Nanobody substitutions against an RCK C-terminal domain-containing protein

The target is an RCK C-terminal domain-containing protein. Its site is made largely of loops, flanked by helix and strand residues, and the binder is a nanobody. All structures and binding changes here are computer predictions, with none measured in the lab.

Target sequence: MKLFQRKILVQAFQLPLWGQSADEIPPQWLVRRLQSGDLEVNRLGGLTMATPFGVQSCAAGDIVLLTDDDTIQFAKPEDLAKFEVVTGDQLLKAA

Starting nanobody: EVQLVESGGGLVRAGGSLRLSCAASLRSSSLILAQMGWFRQDPGKEREFVAAISADGSSTSYPDSVKGRFTISKDNARNAVYLQMNNLKPEDTAVYYCAVQVFDKPEMGWPNYWGQGTQVTVSS

Backbone model:
Amino acid sequence: MKLFQRKILVQAFQLPLWGQSADEIPPQWLVRRLQSGDLEVNRLGGLTMATPFGVQSCAAGDIVLLTDDDTIQFAKPEDLAKFEVVTGDQLLKAA
Amino acid sequence: EVQLVESGGGLVRAGGSLRLSCAASLRSSSLILAQMGWFRQDPGKEREFVAAISADGSSTSYPDSVKGRFTISKDNARNAVYLQMNNLKPEDTAVYYCAVQVFDKPEMGWPNYWGQGTQVTVSS
Repeated sequence: MKLFQRKILVQAFQLPLWGQSADEIPPQWLVRRLQSGDLEVNRLGGLTMATPFGVQSCAAGDIVLLTDDDTIQFAKPEDLAKFEVVTGDQLLKAA
Repeated sequence: EVQLVESGGGLVRAGGSLRLSCAASLRSSSLILAQMGWFRQDPGKEREFVAAISADGSSTSYPDSVKGRFTISKDNARNAVYLQMNNLKPEDTAVYYCAVQVFDKPEMGWPNYWGQGTQVTVSS
């Protein structure tokens, strides 16, 4: 039996929380989903979305991930340490 | 569309305490509160982050320079935020600004609103 590994690229945006989140303009993929209503801002400073597996929610300071299959996921900020930061040079080599 | 009313500044000796207060009024039903907090600024310097609290009150954030001395709290019924400042030092002397971040429209992101500021002076 041979084992195979697939790496996926994610784009991440941390929802605003002063002292923790960076001062970043929301990426266009996030803006479009907020405009469409696929993502909604909740009254706890986070986001809510419907998925085939139920309603998912996050809070202020949490991470919104866009995966390479155009899927949104929520993560806690401490979970970013489990990811590898990818540079432009690494992306060029993988292409 | 956001009104902020600050109070509680003044002159205090080193080692003393002050409590700052700020009440926010969101004048549009489309605005969603994201967080409230405090920043401070010395003349000629950039504004410095002091404390933040999430809209539901569940998360707080402080820089190391004030951690353990300052405490932010929130009264959700009044949309009011408080900063308890203990063991004050001369280097805490600054204008303190209440700040609110809200969500309005997706293309606007999360805009900030600022109070007029209140002077805190800590004498030796």

Each chain is numbered sequentially, without an antibody numbering scheme. Target residues are called such, and all others belong to the nanobody. Initially, Gln35, Phe39, Phe49, Ala52, Ala99 and Gln101 surround target Trp18, while Trp110 lies against target Phe13, Leu15, Pro16 and Pro26. Each candidate is built on the current lead, the best design so far, and compared with it.

Q: Ser54 in CDR2 grazes target Ala60, and Asn112 in CDR3 grazes target Trp18. If p.Ser54Ile and p.Asn112Thr were the only differences from the starting design, would predicted binding remain the same?

A: No, it would increase, and this candidate becomes the current lead. Ile54 packs against target Leu44, while Thr112 still only brushes target Trp18. Met108 settles against target Val31, Leu34 and Gln35, although some contacts go, including Ser61's hydrogen bond to the target Trp18 backbone. The added hydrophobic packing may help, but neither substitution can be credited alone.

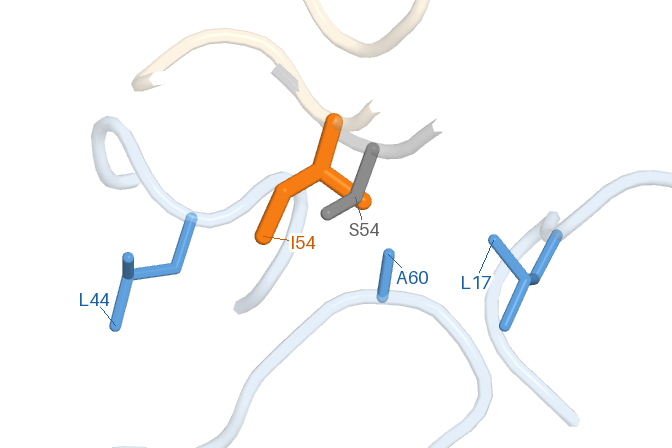
p.Ser54Ile near target Leu17, Leu44 and Ala60, with the old side chain gray, the new one orange and target residues blue. Throughout, dashed lines are the polar contacts of just the one model drawn; a bond that most other predictions lack is treated as absent in the text.

Q: Ala34 in CDR1 skims target Gly45, and Pro111 in CDR3 makes no lasting contact. Does predicted binding survive p.Ala34His with p.Pro111Lys intact?

A: Yes, and it improves, so both are carried forward. His34 packs against target Pro16 and Gly45 and hydrogen-bonds to the Pro16 backbone, while Lys111 just reaches target Glu24. Histidine's polar ring plausibly fills space that alanine leaves empty, though the two effects are not separated.

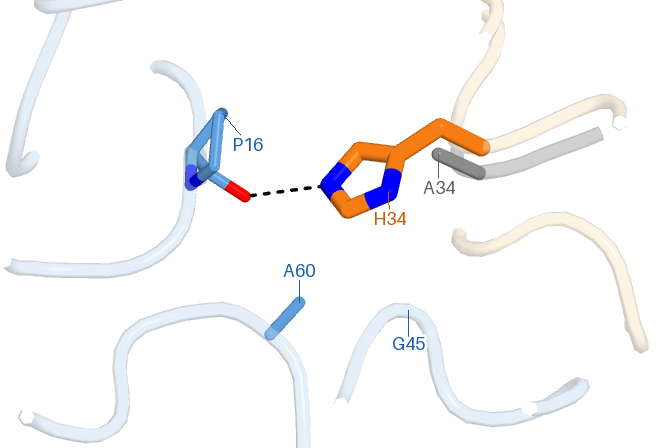
p.Ala34His near target Pro16, Gly45 and Ala60.

Q: Asp56 in CDR2 now forms a salt bridge with target Arg43. Would p.Asp56Glu leave the nanobody binding any differently in the model?

A: No, essentially no differently, and the current lead stays. The longer Glu56 touches target Arg43 without the salt bridge, suggesting that this charge pair contributes little.

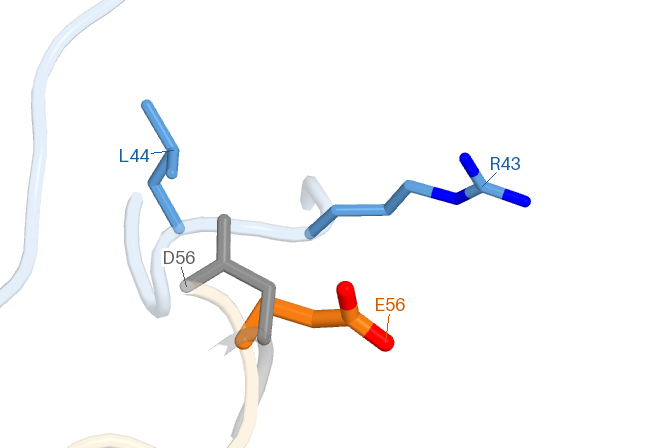
p.Asp56Glu near target Arg43 and Leu44.

Q: Ile54 rests on target Leu44 and Ala60, and Thr112 hydrogen-bonds to target Glu24, including through backbone. Good or bad for predicted binding: p.Ile54Val with p.Thr112Lys?

A: Neither, so the current lead stands. Val54 only grazes target Leu17 and Ala60. Lys112 gives up the bonds to target Glu24 but packs against target Trp18 and forms a salt bridge with target Asp23. Gains and losses may cancel.

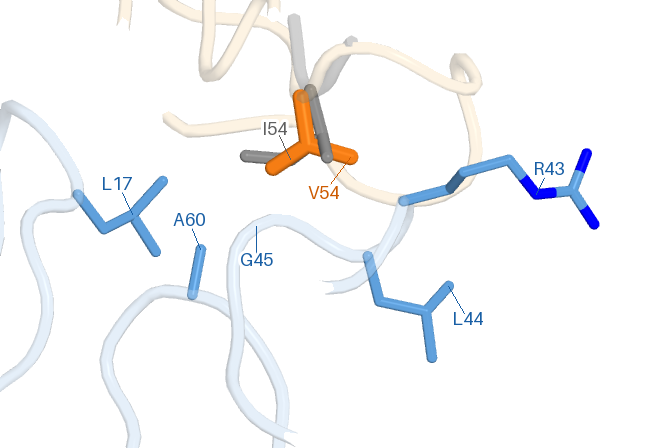
p.Ile54Val near target Leu17, Leu44 and Ala60.

Q: Ala55 in CDR2 brushes target Arg43. Trp110 in CDR3 covers target Phe13, Leu15, Pro16, Glu24 and Pro26, and its backbone hydrogen-bonds to that of Glu24. If p.Ala55Tyr and p.Trp110Met were the only differences from the current lead, would computed binding remain the same?

A: No, it would fall sharply, and the pair is dropped. Tyr55 leans on target Arg43, but Met110 keeps only the contact with target Pro16. The likelier cause is that a slender methionine cannot cover this mostly hydrophobic patch as a broad indole ring does, although a cost from Tyr55 cannot be excluded.

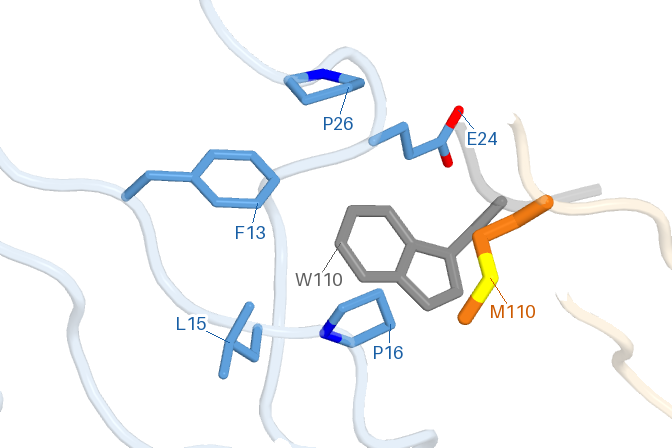
p.Trp110Met near target Phe13, Leu15, Pro16, Glu24 and Pro26.

Q: Ser61 in CDR2 lightly touches target Trp18. Does modelled binding survive p.Ser61Phe intact?

A: Yes, intact but unimproved, so serine stays. Phe61 packs against target Leu17, while Pro106 takes over from Met108 at target Leu34 and Gln35. The position seems to have room for a ring without needing one.

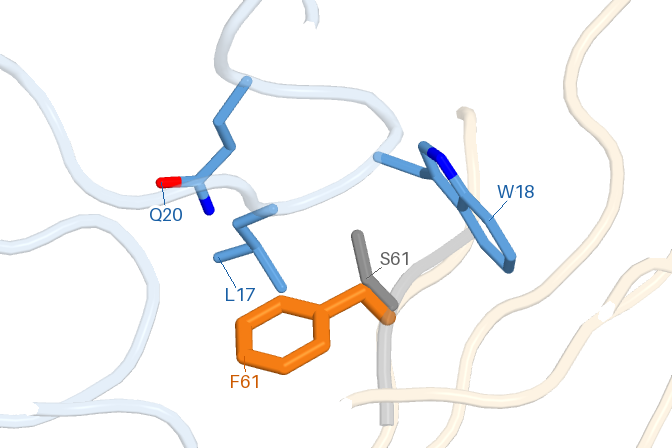
p.Ser61Phe near target Leu17, Trp18 and Gln20.

Q: In CDR2, Ala52 sits against target Trp18 and Ala55 skims target Arg43. Would p.Ala52Tyr with p.Ala55Thr change predicted binding?

A: No, not appreciably, and neither is kept. Tyr52 contacts target Leu17 as well as Trp18, and Thr55 remains peripheral. His34 loses its packing with target Pro16, which may offset the added surface.

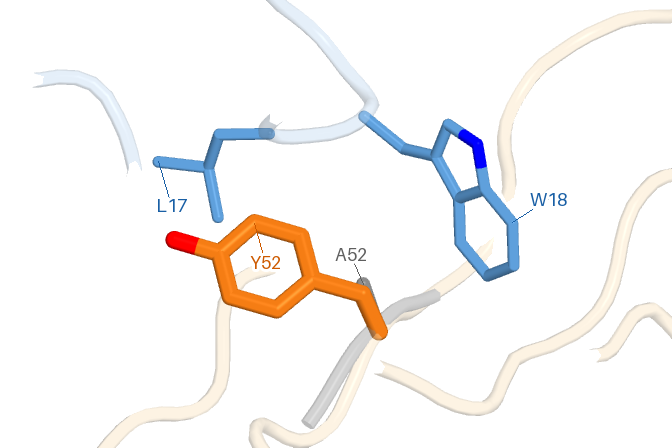
p.Ala52Tyr near target Leu17 and Trp18.

Q: Gln101 in CDR3 lies against target Trp18 and hydrogen-bonds to target Glu24. Good or bad for expected binding: p.Gln101Val?

A: Bad, so glutamine stays. Val101 still meets target Trp18, but its short, nonpolar side chain cannot bond to target Glu24. That missing bond probably explains the loss.

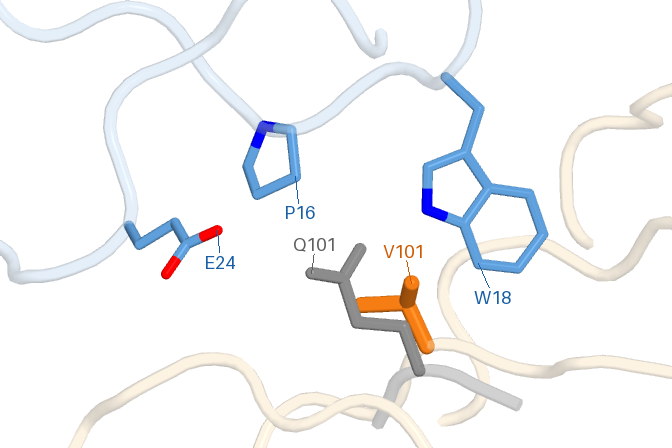
p.Gln101Val near target Pro16, Trp18 and Glu24.

Q: Ile54 contacts target Leu44 and Ala60, and Val100 in CDR3 grazes target Trp18. If only p.Ile54Val and p.Val100Pro were introduced, would predicted binding remain the same?

A: Yes, about the same, leaving the current lead in place. Val54 retains target Ala60 but not Leu44, and Pro100 stays marginal. Ala99 loses its packing with target Trp18, while Ser61 regains its hydrogen bond there. The contact with target Leu44 appears dispensable.

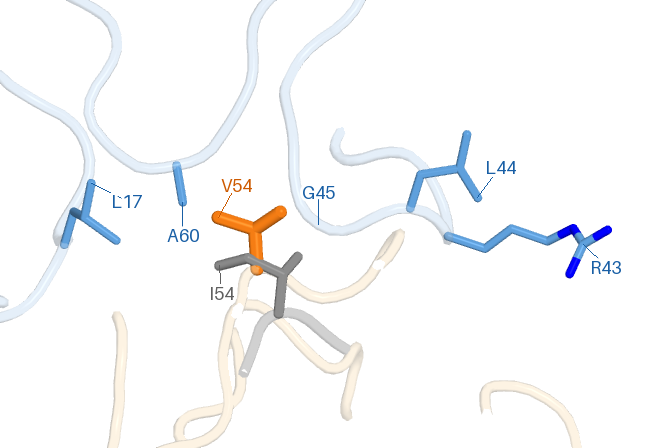
p.Ile54Val near target Leu44, Gly45 and Ala60.

Q: Ile54 lies on target Leu44 and Ala60, while Gly109 in CDR3 skims target Glu24 and Pro26. Does computed binding survive p.Ile54Thr with p.Gly109Thr intact?

A: Yes, intact, though with no gain to carry forward. Thr54 only brushes target Leu17 and Ala60, Thr109 packs against target Pro26, and Ser61 again bonds to the target Trp18 backbone. Either position 54 is undemanding or the new contacts compensate.

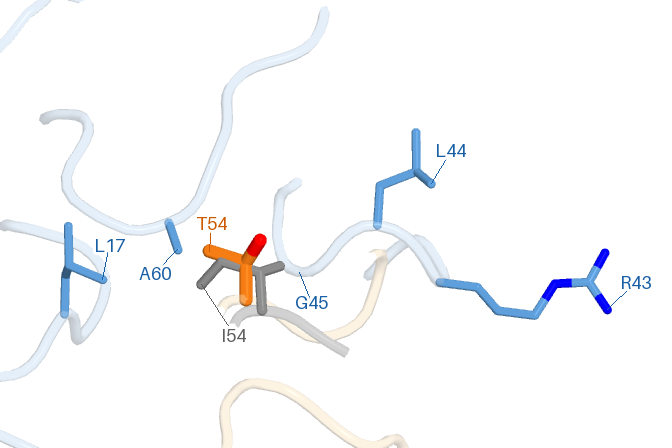
p.Ile54Thr near target Leu17, Leu44 and Ala60.

Q: Ala99 in CDR3 sits directly against target Trp18. Would p.Ala99Leu leave the nanobody binding any differently in the prediction?

A: Yes, far more weakly, so alanine stays. Leu99 still contacts target Trp18, but the nanobody's Gln35 loses its hydrogen bond to that residue's backbone. The larger side chain probably crowds the pocket and disturbs how the tryptophan sits. A hydrophobic addition can be costly where space is already filled.

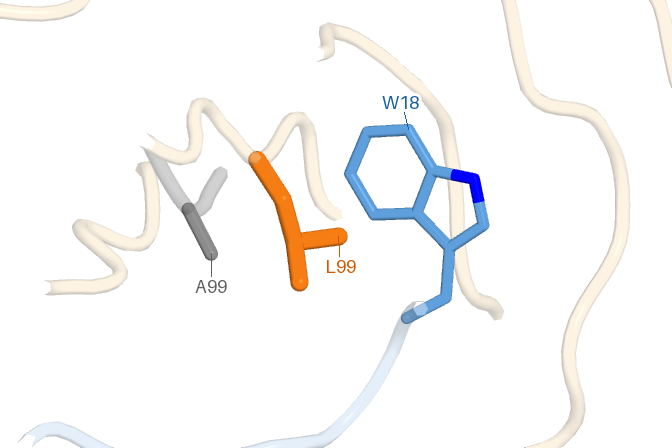
p.Ala99Leu beside target Trp18.

Q: In CDR3, Met108 rests on target Val31, Leu34 and Gln35, and Thr112 hydrogen-bonds to target Glu24. Good or bad for modelled binding: p.Met108Ile with p.Thr112Tyr?

A: Very bad, and the pair is dropped. The nanobody shifts on the target, leaving Ile108 grazing target Glu24 and Ile25. Tyr112 lies along target Gln20, Ser21 and Ala22, with hydrogen bonds to target Gln20 and Asp23. Meanwhile, the nanobody's His34 and Gln35 both lose their bonds to the target backbone. The new contacts seem to come at the expense of the central fit.

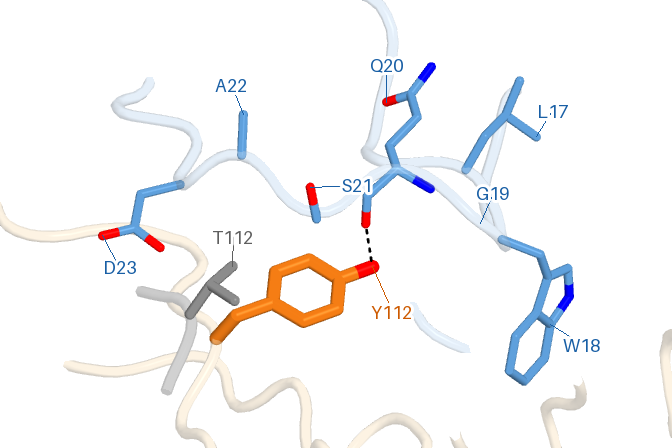
p.Thr112Tyr near target Trp18, Gln20, Ser21, Ala22 and Asp23.

Q: In CDR1, His34 and Gln35 hydrogen-bond to the backbones of target Pro16 and Trp18, respectively. If p.His34Gly and p.Gln35Glu were the only differences from the current lead, would predicted binding remain the same?

A: No, it would decrease, so neither is kept. Glu35 preserves the bond to target Trp18 and adds packing with target Leu17, whereas Gly34 merely skims target Gly45. Losing histidine's contacts is a plausible cause, but placing a charge beside the tryptophan could also hurt.

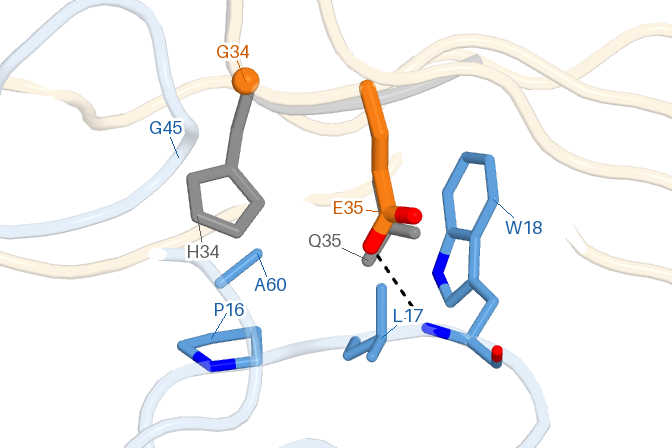
p.His34Gly and p.Gln35Glu near target Pro16, Leu17, Trp18 and Gly45.

Q: His34 contacts target Pro16 and Gly45, Gln101 contacts target Trp18 and Glu24, and each supplies a hydrogen bond. Does expected binding survive p.His34Ile with p.Gln101Trp intact?

A: No, it weakens, and the current lead stands. Ile34 keeps only target Gly45, while Trp101 spreads across target Pro16, Leu17, Trp18 and Ala60. Both original hydrogen bonds disappear, as do Gln35's bond to target Trp18 and Phe49's packing. Bulk seems a poor replacement for well-placed polar groups here, though the blame cannot be divided.

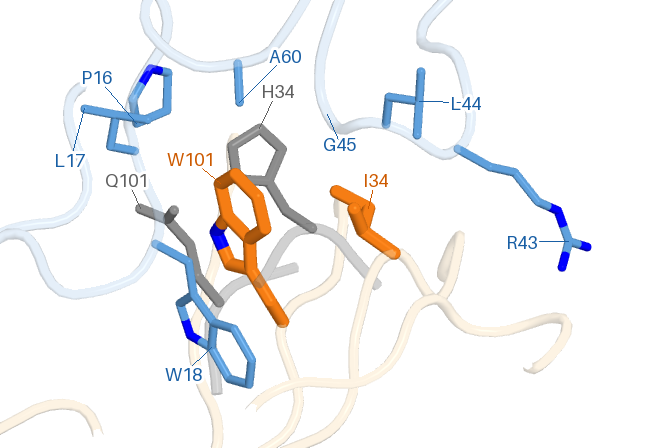
p.His34Ile and p.Gln101Trp near target Pro16, Leu17, Trp18, Gly45 and Ala60.

Q: Gly109 only brushes target Glu24 and Pro26. Would p.Gly109Leu leave the nanobody binding any differently in the model?

A: Yes, more strongly, and this candidate becomes the current lead. Leu109 touches the same residues just as lightly, so contacts do not explain the gain. Replacing a flexible glycine might steady the loop beside Trp110, but that is conjecture.

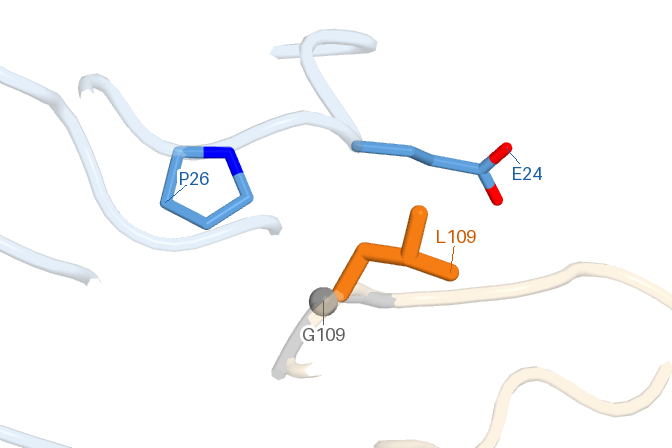
p.Gly109Leu near target Glu24 and Pro26.

Q: Ser30 in CDR1 has no stable target contact, and Met108 lies against target Val31, Leu34 and Gln35. Good or bad for predicted binding: p.Ser30Asp with p.Met108Ile?

A: Neither, so the current lead stays. Asp30 remains out of contact, and Ile108 covers the same helical patch as methionine. Either hydrophobic side chain appears to suit it.

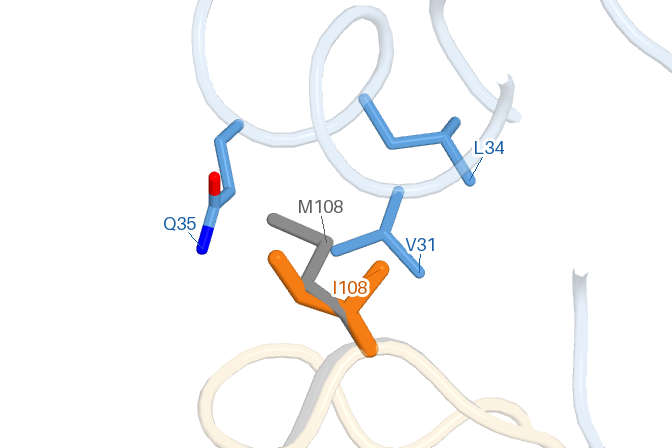
p.Met108Ile near target Val31, Leu34 and Gln35.

Q: Lys105 in CDR3 makes no consistent contact, while Met108 meets the target helix. If p.Lys105Gly and p.Met108Ile were the only changes, would computed binding remain the same?

A: Yes, about the same, and neither is adopted. Gly105 also stays clear of the target, and Ile108 again preserves the packing. The lysine's charge seems unnecessary.

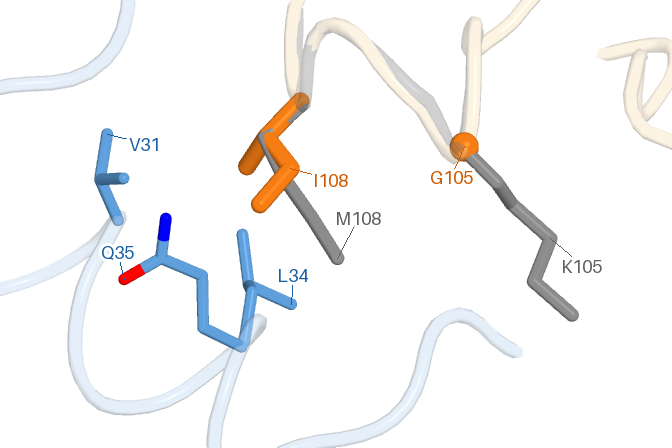
p.Met108Ile, made alongside p.Lys105Gly, near target Val31, Leu34 and Gln35.

Q: Val100 skims target Trp18, and Met108 contacts target Val31, Leu34 and Gln35. Does modelled binding survive p.Val100Ile with p.Met108Ile intact?

A: Yes, intact, with no gain to displace the current lead. Both isoleucines reproduce the old contacts. The repeated tolerance of Ile108 points to Tyr112 as the likelier cause of the earlier shift, although that pair was built on a lead with Gly109.

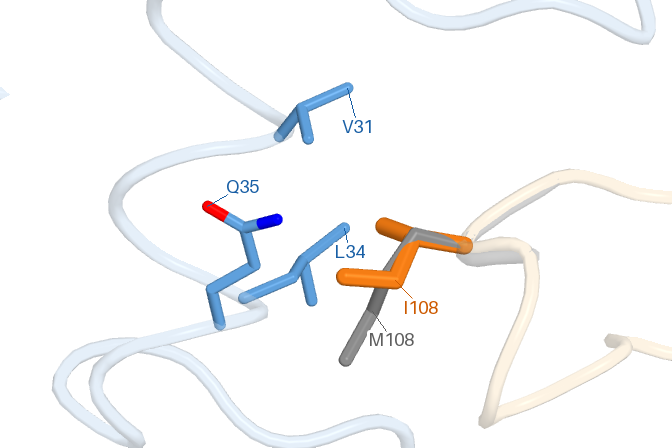
p.Met108Ile beside target Val31, Leu34 and Gln35.

Q: Gln101 now packs against target Pro16 and Trp18 and hydrogen-bonds to target Glu24. Would p.Gln101Asn change predicted binding?

A: Yes, it would weaken it, so glutamine stays. Asn101 retains only target Trp18, and Thr112 also loses its backbone hydrogen bond to target Glu24. Asparagine carries the same amide on a chain one carbon shorter, so reach appears to matter as well as polarity.

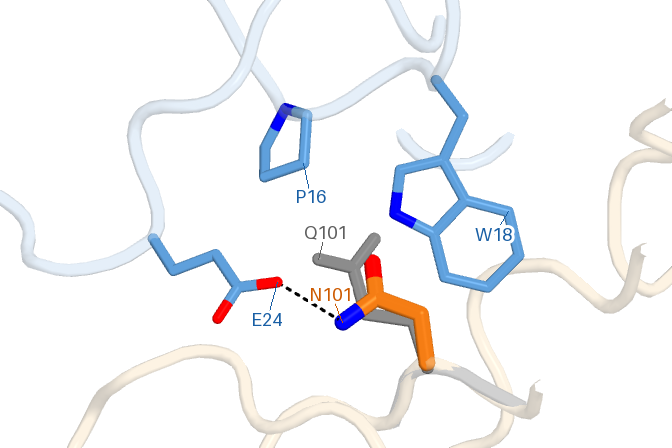
p.Gln101Asn near target Pro16, Trp18 and Glu24.

The best design overall carries p.Ala34His, p.Ser54Ile, p.Gly109Leu, p.Pro111Lys and p.Asn112Thr. It is predicted to bind far better than the starting nanobody, with a confidently modelled interface.

Final nanobody: EVQLVESGGGLVRAGGSLRLSCAASLRSSSLILHQMGWFRQDPGKEREFVAAIIADGSSTSYPDSVKGRFTISKDNARNAVYLQMNNLKPEDTAVYYCAVQVFDKPEMLWKTYWGQGTQVTVSS

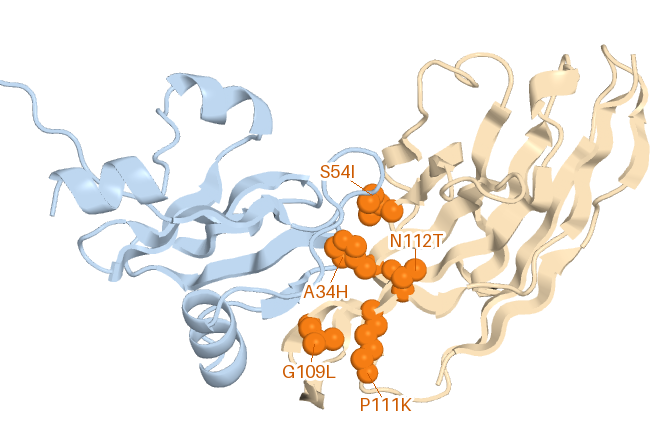
The final complex, with the target pale blue, the nanobody pale orange and side chains that differ from the start as orange spheres.

The predictions favor a close-fitting pocket around target Trp18, lined by framework Phe39 and Phe49, with a small alanine at 99. They favor polar side chains that reach their partners: Gln101 for target Glu24, and His34 and Gln35 for the target backbone at Pro16 and Trp18. Only the case for Gln101 rests on substitutions made alone. The computed interface also relies on a broad aromatic at 110 over target Phe13, Leu15, Pro16 and Pro26, with Ile32 and Phe103 against target Val41 and methionine or isoleucine at 108 against the target helix. Leucine is preferred to glycine at 109, and threonine at 112 adds bonds to target Glu24, though lysine is tolerated there.

Positions 30, 52, 54, 56, 61, 100 and 105 look more forgiving. The predictions argue against enlarging Ala99, shortening Gln101 or removing its amide and, less certainly because these changes came in pairs, replacing His34, shrinking Trp110 or putting a bulky ring at 112.